The binder covers a patch of 7,8-dihydroneopterin aldolase that runs from aromatic side chains on a strand and a loop to a charged, polar helix.

Target sequence: MIIKINEIQLFGYHGLYEEEKENGQNFIISLSIDIDYMDNNDKIENTLDYTKILNEVKDTFNQKRYNLIESLAVAISDNLMTNKKIKSLDISIKKESPPIDAKLSSVEVNLRKIR

Starting design, an 87-residue helical minibinder: QEEQLRELEEMIQRTEANIYRLPEERRAIPRGDRRARKAISRQMRQLQEQLQQLVRVKRQVERQMERQRSRNRSSSSSSRRNRNRNQ

Co-folded model of the target and the binder:
């Protein structure tokens, strides 16, 4: 079963450029989580608790500043994968307003973890 | 321990709310008023540092609680089946 948590918007100071460290920016985080589906009898303890997933994403995002968004993606995915119900995880992180002298709308990193 | 965790979560939520509010307040200040904009940016950085420390403390408390639950589960539940404790 695939559970998607789309477009978690968080404000932070991740980035290598000084403007990023000084001003901050919005980050968009999306997750695609593959779990073994079993009959859950409509009970949260038998499935993925996405409130806990969201809190882990937020806590990891806020615990430390990262220079590279790929490092942030690794940190979030590693912490999420401690939940043994997760078979595989795709994470997408993008910066909405990177300070780059180029025409682009965002910079995005995608990472996949497999148990 | 649960009371400490709840207080930390409340402090984290208040700090987050301020961090998400302040960018809009900074944007509302005229760009020519650089002193006022810098003051908000400094406040935002201070709040971000506070948030980092709160989350680190919360994780420490969570790890302590999880270790305690694991010890309690091992010592009391792993050797205890539904034995009849007949009243």

All structures and binding effects here are computed estimates, untested by experiment. Each mutant is compared with the incumbent, the best design so far, and every swap is in the binder.

## Positions 51 and 56

Problem: Binder Leu51 rests on target Asn62, and binder Arg56 grazes target Gln63. Gain, loss or no change from L51F+R56I?

Solution: A large predicted loss, with no reliable bound structure. Phenylalanine may be too bulky against the target helix, but either swap could be responsible.

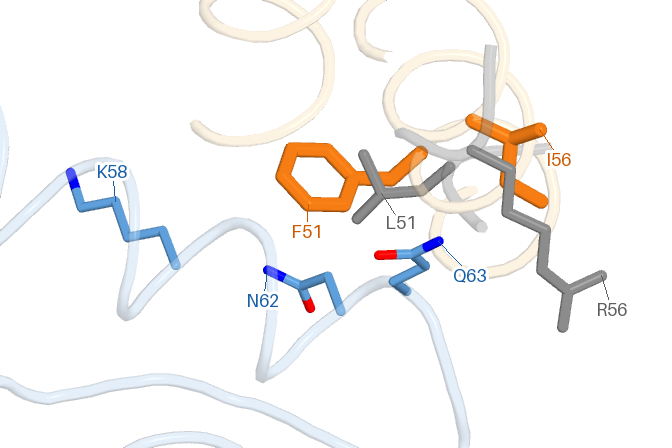
L51F+R56I, with old side chains gray, new ones orange, and target Lys58, Asn62 and Gln63 blue. Only one of the repeated predictions is pictured each time, with dashes for its possible hydrogen bonds; the text goes by what most predictions agree on, which may be fewer bonds.

## Position 48

Problem: Binder Gln48 lies against target Tyr13. Would Q48N be a step backward?

Solution: Yes, predicted binding worsens. Asparagine keeps the amide on a shorter arm, but the modeled complex is too uncertain to explain the loss.

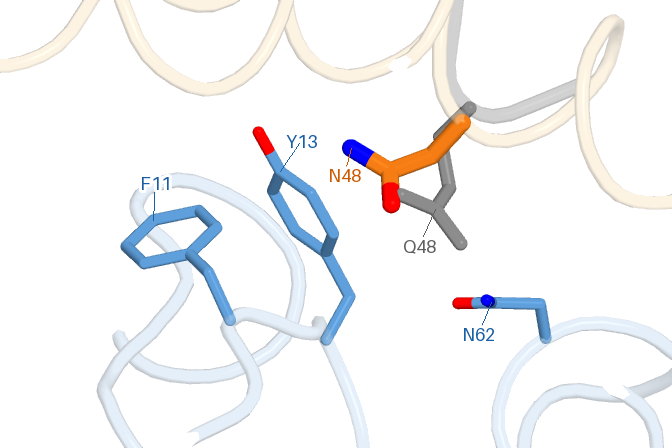
Q48N, overlaid on the earlier pose, with target Phe11, Tyr13 and Asn62.

## Positions 55 and 56

Problem: Binder Val55 nestles against target Asp59 and Gln63, and binder Arg56 brushes the latter. Is V55L+R56S bad news for binding?

Solution: Yes, binding is expected to suffer, and the binder's placement becomes unclear. Leucine may overfill valine's space, though the swaps are not tested separately.

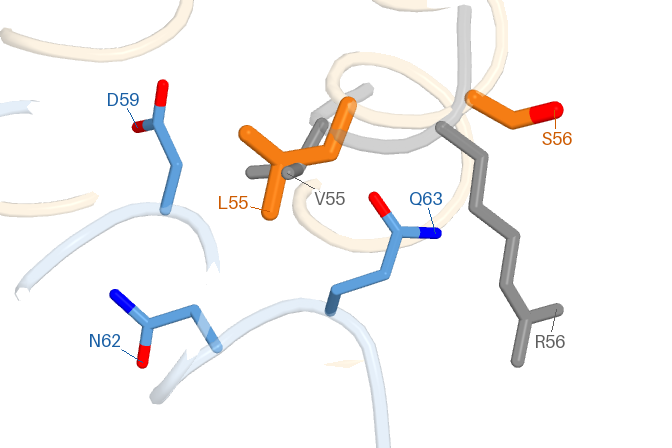
V55L+R56S with target Asp59, Asn62 and Gln63.

## Positions 48 and 56

Problem: Binder Gln48 meets target Tyr13, while binder Arg56 skims target Gln63. Does Q48K+R56F hurt or help?

Solution: It hurts predicted binding. The swaps move a positive charge and add a ring, but no dependable structure shows which matters.

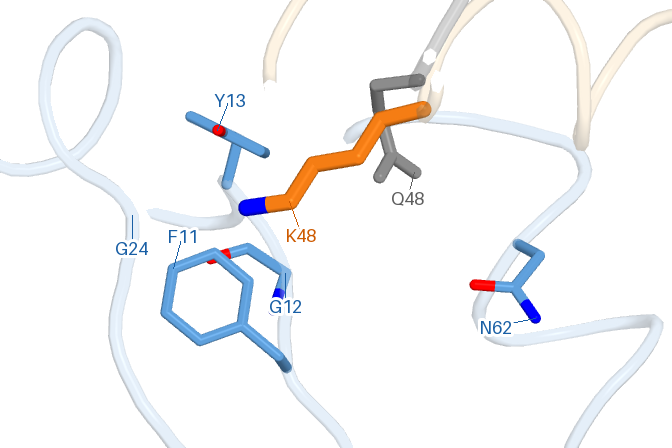
Q48K, overlaid on the earlier pose, with target Phe11, Tyr13 and Asn62.

## Position 26

Problem: Binder Arg26 hydrogen-bonds to the backbone of target Asn23. Should R26L be a priority to make?

Solution: No, predicted binding falls, and no convincing complex emerges. Leucine's side chain cannot supply that hydrogen bond, which probably matters in this design.

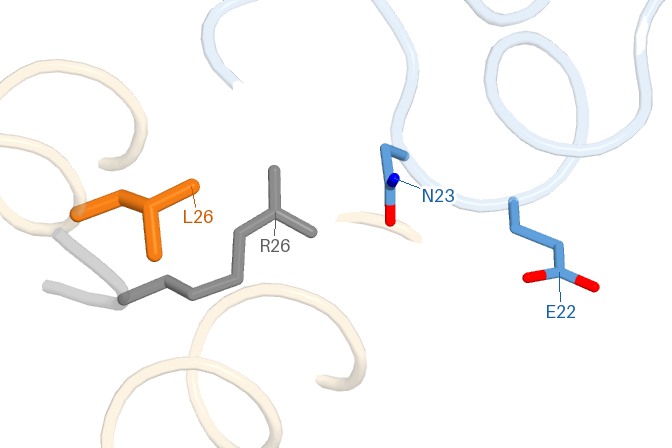
R26L with target Glu22 and Asn23.

## Positions 52 and 56

Problem: Binder Gln52 leans on target Gln63, which binder Arg56 only just reaches. Gain, loss or no change from Q52H+R56T?

Solution: Essentially no predicted change, so the incumbent stays. The new His52 keeps the contact and hydrogen-bonds to the backbone of target Gln63, while binder Thr56 remains marginal. These polar replacements seem merely tolerated.

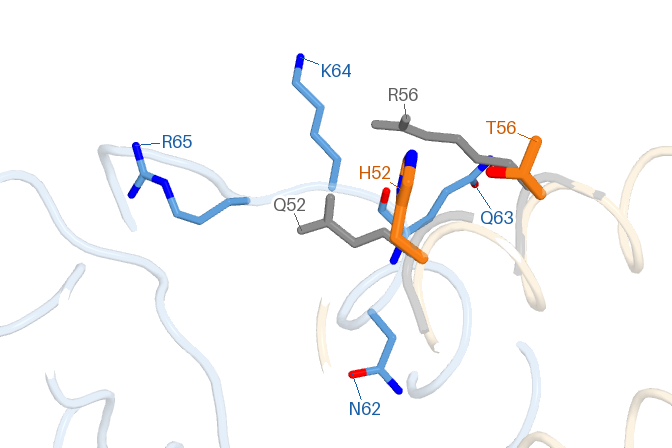
Q52H+R56T with target Asn62, Gln63, Lys64 and Arg65.

## Position 75

Problem: Binder Ser75 has no lasting contact with the target. Would S75R set the binder back?

Solution: No, the prediction is more like standing still. Arginine finds no partner either, which likely explains why.

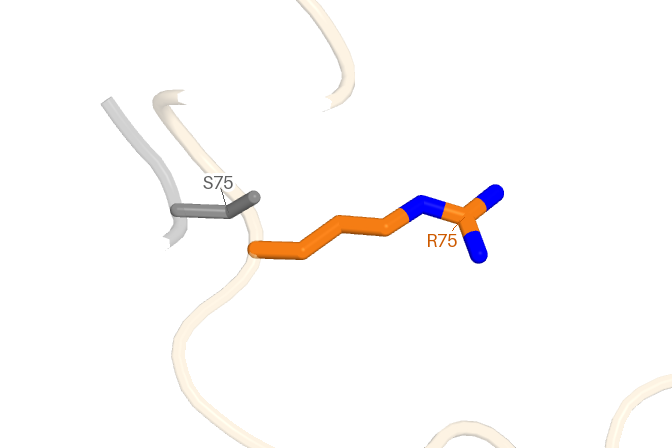
S75R, with no target residue close enough to draw.

## Position 41

Problem: Binder Ser41, in the second helix, makes no consistent target contact. Is S41R bad news?

Solution: No, good news: predicted binding rises, and this mutant becomes the incumbent. The longer arginine lightly touches target Glu22 and Asn23. Attraction to the negative glutamate may help, though the contact is slight.

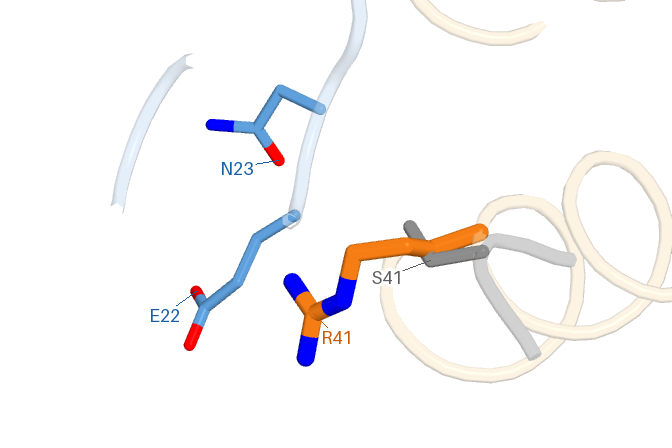
S41R with target Glu22 and Asn23.

## Positions 16 and 45

Problem: Binder Glu16 forms a salt bridge with target Lys58. Binder Arg45 rests on target Tyr13 and hydrogen-bonds to the backbone of target Lys21. Does E16T+R45W help or hurt?

Solution: It hurts predicted binding badly, leaving no trustworthy complex. Threonine lacks the charge and tryptophan lacks arginine's flexible reach, so either could disrupt these contacts.

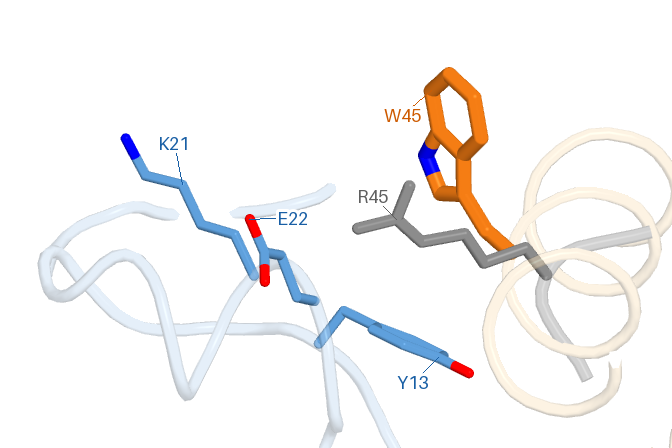
R45W with target Tyr13, Lys21 and Glu22.

## Positions 48 and 70

Problem: Binder Gln48 touches target Tyr13, while binder Ser70 has no regular partner. Does Q48N+S70A deserve priority?

Solution: Yes, predicted binding rises, and both swaps join S41R in the incumbent. Binder Asn48 still meets target Tyr13, and binder Arg45 gains a backbone hydrogen bond with that tyrosine, while binder Gln52 loses one to the backbone of target Gln63. Since Q48N alone harms the starting design, the gain may depend on binder Arg41, on helix-favoring alanine, or on both.

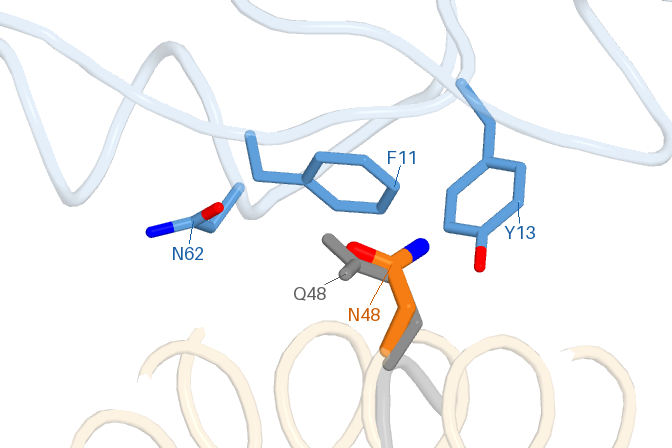
Q48N with target Phe11, Tyr13 and Asn62.

## Positions 26 and 75

Problem: In this incumbent, binder Arg26 and Ser75 both lack a stable target contact. Gain, loss or no change from R26L+S75E?

Solution: No real change is predicted, and neither swap is kept. Neither new residue engages the target. Unlike before, the arginine has no hydrogen bond to lose, which may explain the tolerance.

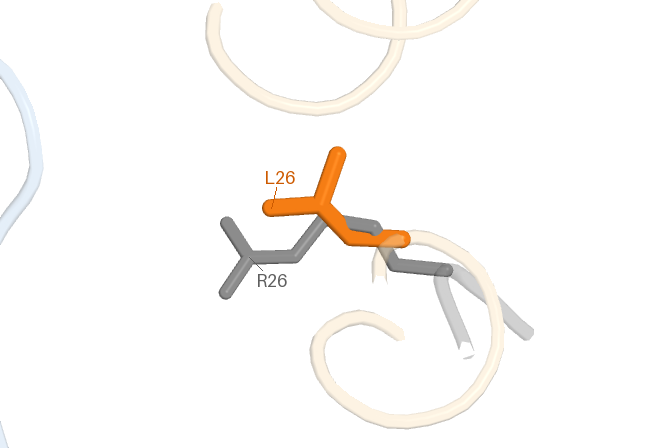
R26L, with no target residue near enough to show.

## Position 82

Problem: Binder Asn82, in the third helix, has no persistent target contact. Would N82D be a step backward?

Solution: No, modeled binding holds about level, and the incumbent stays. Aspartate also lacks a partner, so its charge probably matters little.

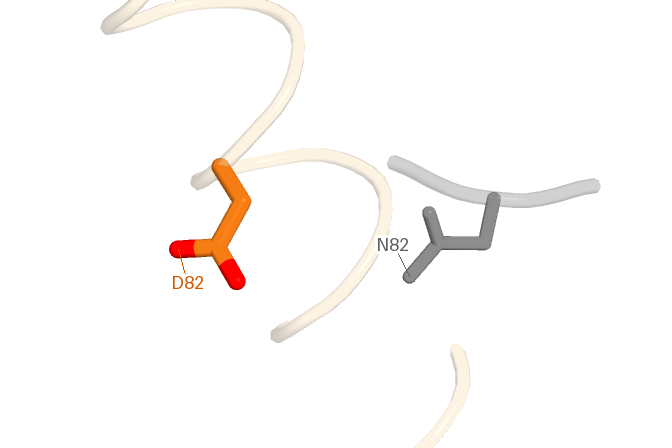
N82D, with the old binder overlaid on the new pose and no target residue nearby.

## Position 68

Problem: Binder Gln68 has no firm contact with the target. Is Q68V bad news for binding?

Solution: No, the prediction is neutral news, and the swap is dropped. Valine likewise stays out of the interface, the likely reason.

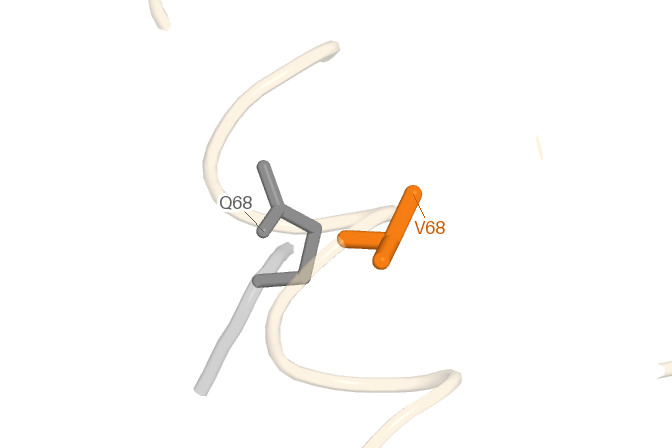
Q68V, with no target residue in drawing range.

## Positions 41 and 55

Problem: Binder Arg41 now hydrogen-bonds to target Asn23, and binder Val55 sits against target Asp59 and Gln63. Does R41H+V55K hurt or help?

Solution: It hurts greatly in the prediction, and the binder cannot be placed reliably. Histidine may fall short of its partner, or lysine may crowd valine's spot. Both mutants that enlarge position 55 lose, but each carries a second swap.

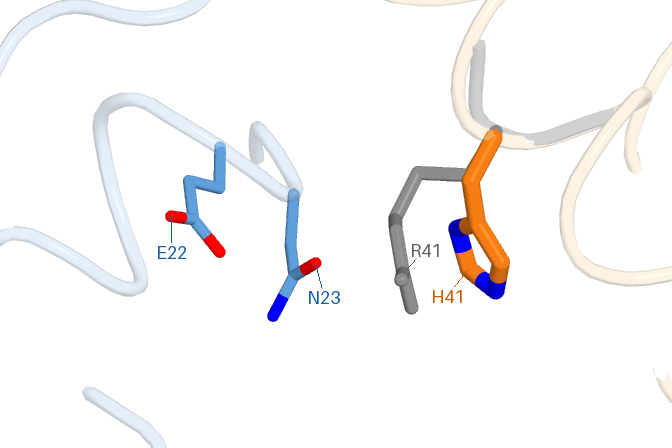
R41H, overlaid on the earlier pose, with target Glu22 and Asn23.

## Positions 23 and 82

Problem: Binder Pro23 touches target Phe11 in the starting design but now, like binder Asn82, has no steady partner. Should P23V+N82D be prioritized?

Solution: Yes, predicted binding rises sharply, and both swaps enter the incumbent. Binder Val23 presses against target Phe11, and binder Arg26 regains its hydrogen bond to the backbone of target Asn23, although binder Arg45 loses its backbone bond with target Tyr13.

Binder Asp82 stays unengaged and is neutral alone, so P23V probably drives the gain. Valine offers the ring a nonpolar surface, and removing proline may steady the first helix.

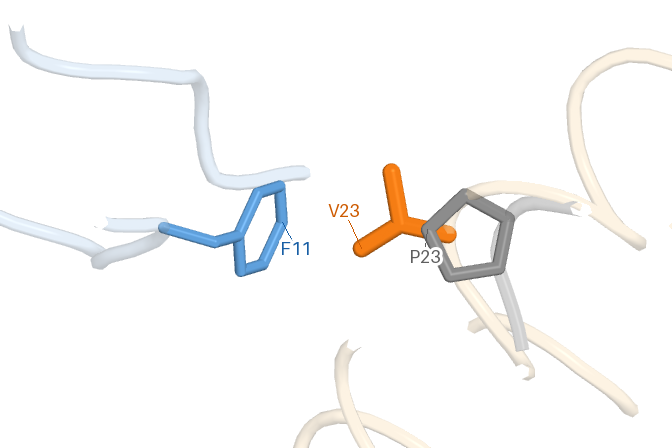
P23V with target Phe11.

## Positions 58 and 59

Problem: Binder Lys58 forms a salt bridge with target Asp59. Binder Arg59 forms another with target Glu56 and hydrogen-bonds to target Thr60 and Gln63. Gain, loss or no change from K58L+R59L?

Solution: A large predicted loss. Both leucines touch target Asn55, and binder Leu59 also meets target Glu56 and Asp59, but nonpolar contact seems a poor substitute for charge pairing. Binder Tyr20 also leaves target Leu10 and Phe11 for target Gln9, suggesting that the interface shifts.

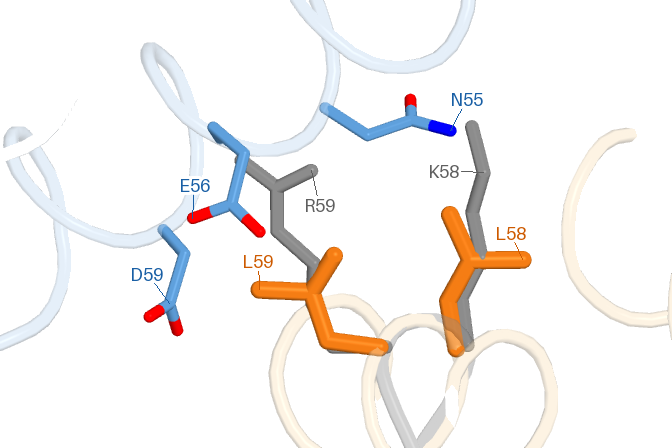
K58L+R59L with target Asn55, Glu56 and Asp59, the old binder overlaid on the new pose.

## Position 44

Problem: Binder Met44 lies against target Phe11. Would M44S be a step backward?

Solution: Yes, predicted binding worsens. Serine hydrogen-bonds to target Tyr13, and binder Glu16 gains a bond to target Asn62, yet these apparently cannot replace methionine's nonpolar cover of the phenylalanine ring.

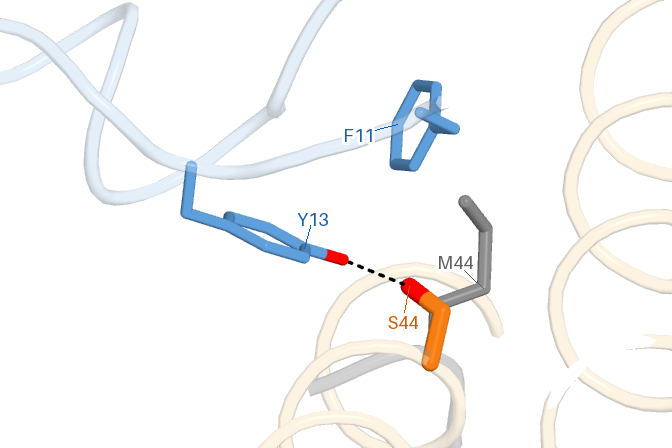
M44S with target Phe11 and Tyr13.

## What this target wants

The best design carries P23V+S41R+Q48N+S70A+N82D and is predicted to bind far better than the start.

Final sequence: QEEQLRELEEMIQRTEANIYRLVEERRAIPRGDRRARKAIRRQMRQLNEQLQQLVRVKRQVERQMERQRARNRSSSSSSRRDRNRNQ

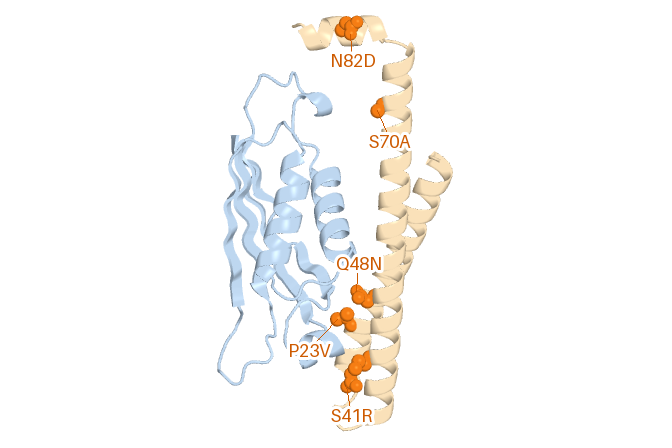
The final complex, with the target pale blue, the binder pale orange and the changed side chains as orange spheres.

The predictions favor nonpolar cover for target Phe11 from binder Tyr20, Val23 and Met44. Nearby, they favor long hydrogen-bond donors, binder Arg26 and Arg41, reaching target Asn23. Binder Arg45 and Asn48 lie against target Tyr13, though the preferences at positions 26 and 48 depend on the rest of the design.

Along the target helix, they favor complementary charges: binder Glu16 with target Lys58, binder Lys58 with target Asp59, and binder Arg59 with target Glu56. Binder Leu51 and Val55 add modestly sized nonpolar contacts.

The models argue against replacing the basic pair at binder positions 58 and 59 with leucines or shrinking binder Met44 to serine and, less certainly, against enlarging positions 51 and 55. The swaps tried at binder positions 68, 75 and 82 make little predicted difference on their own.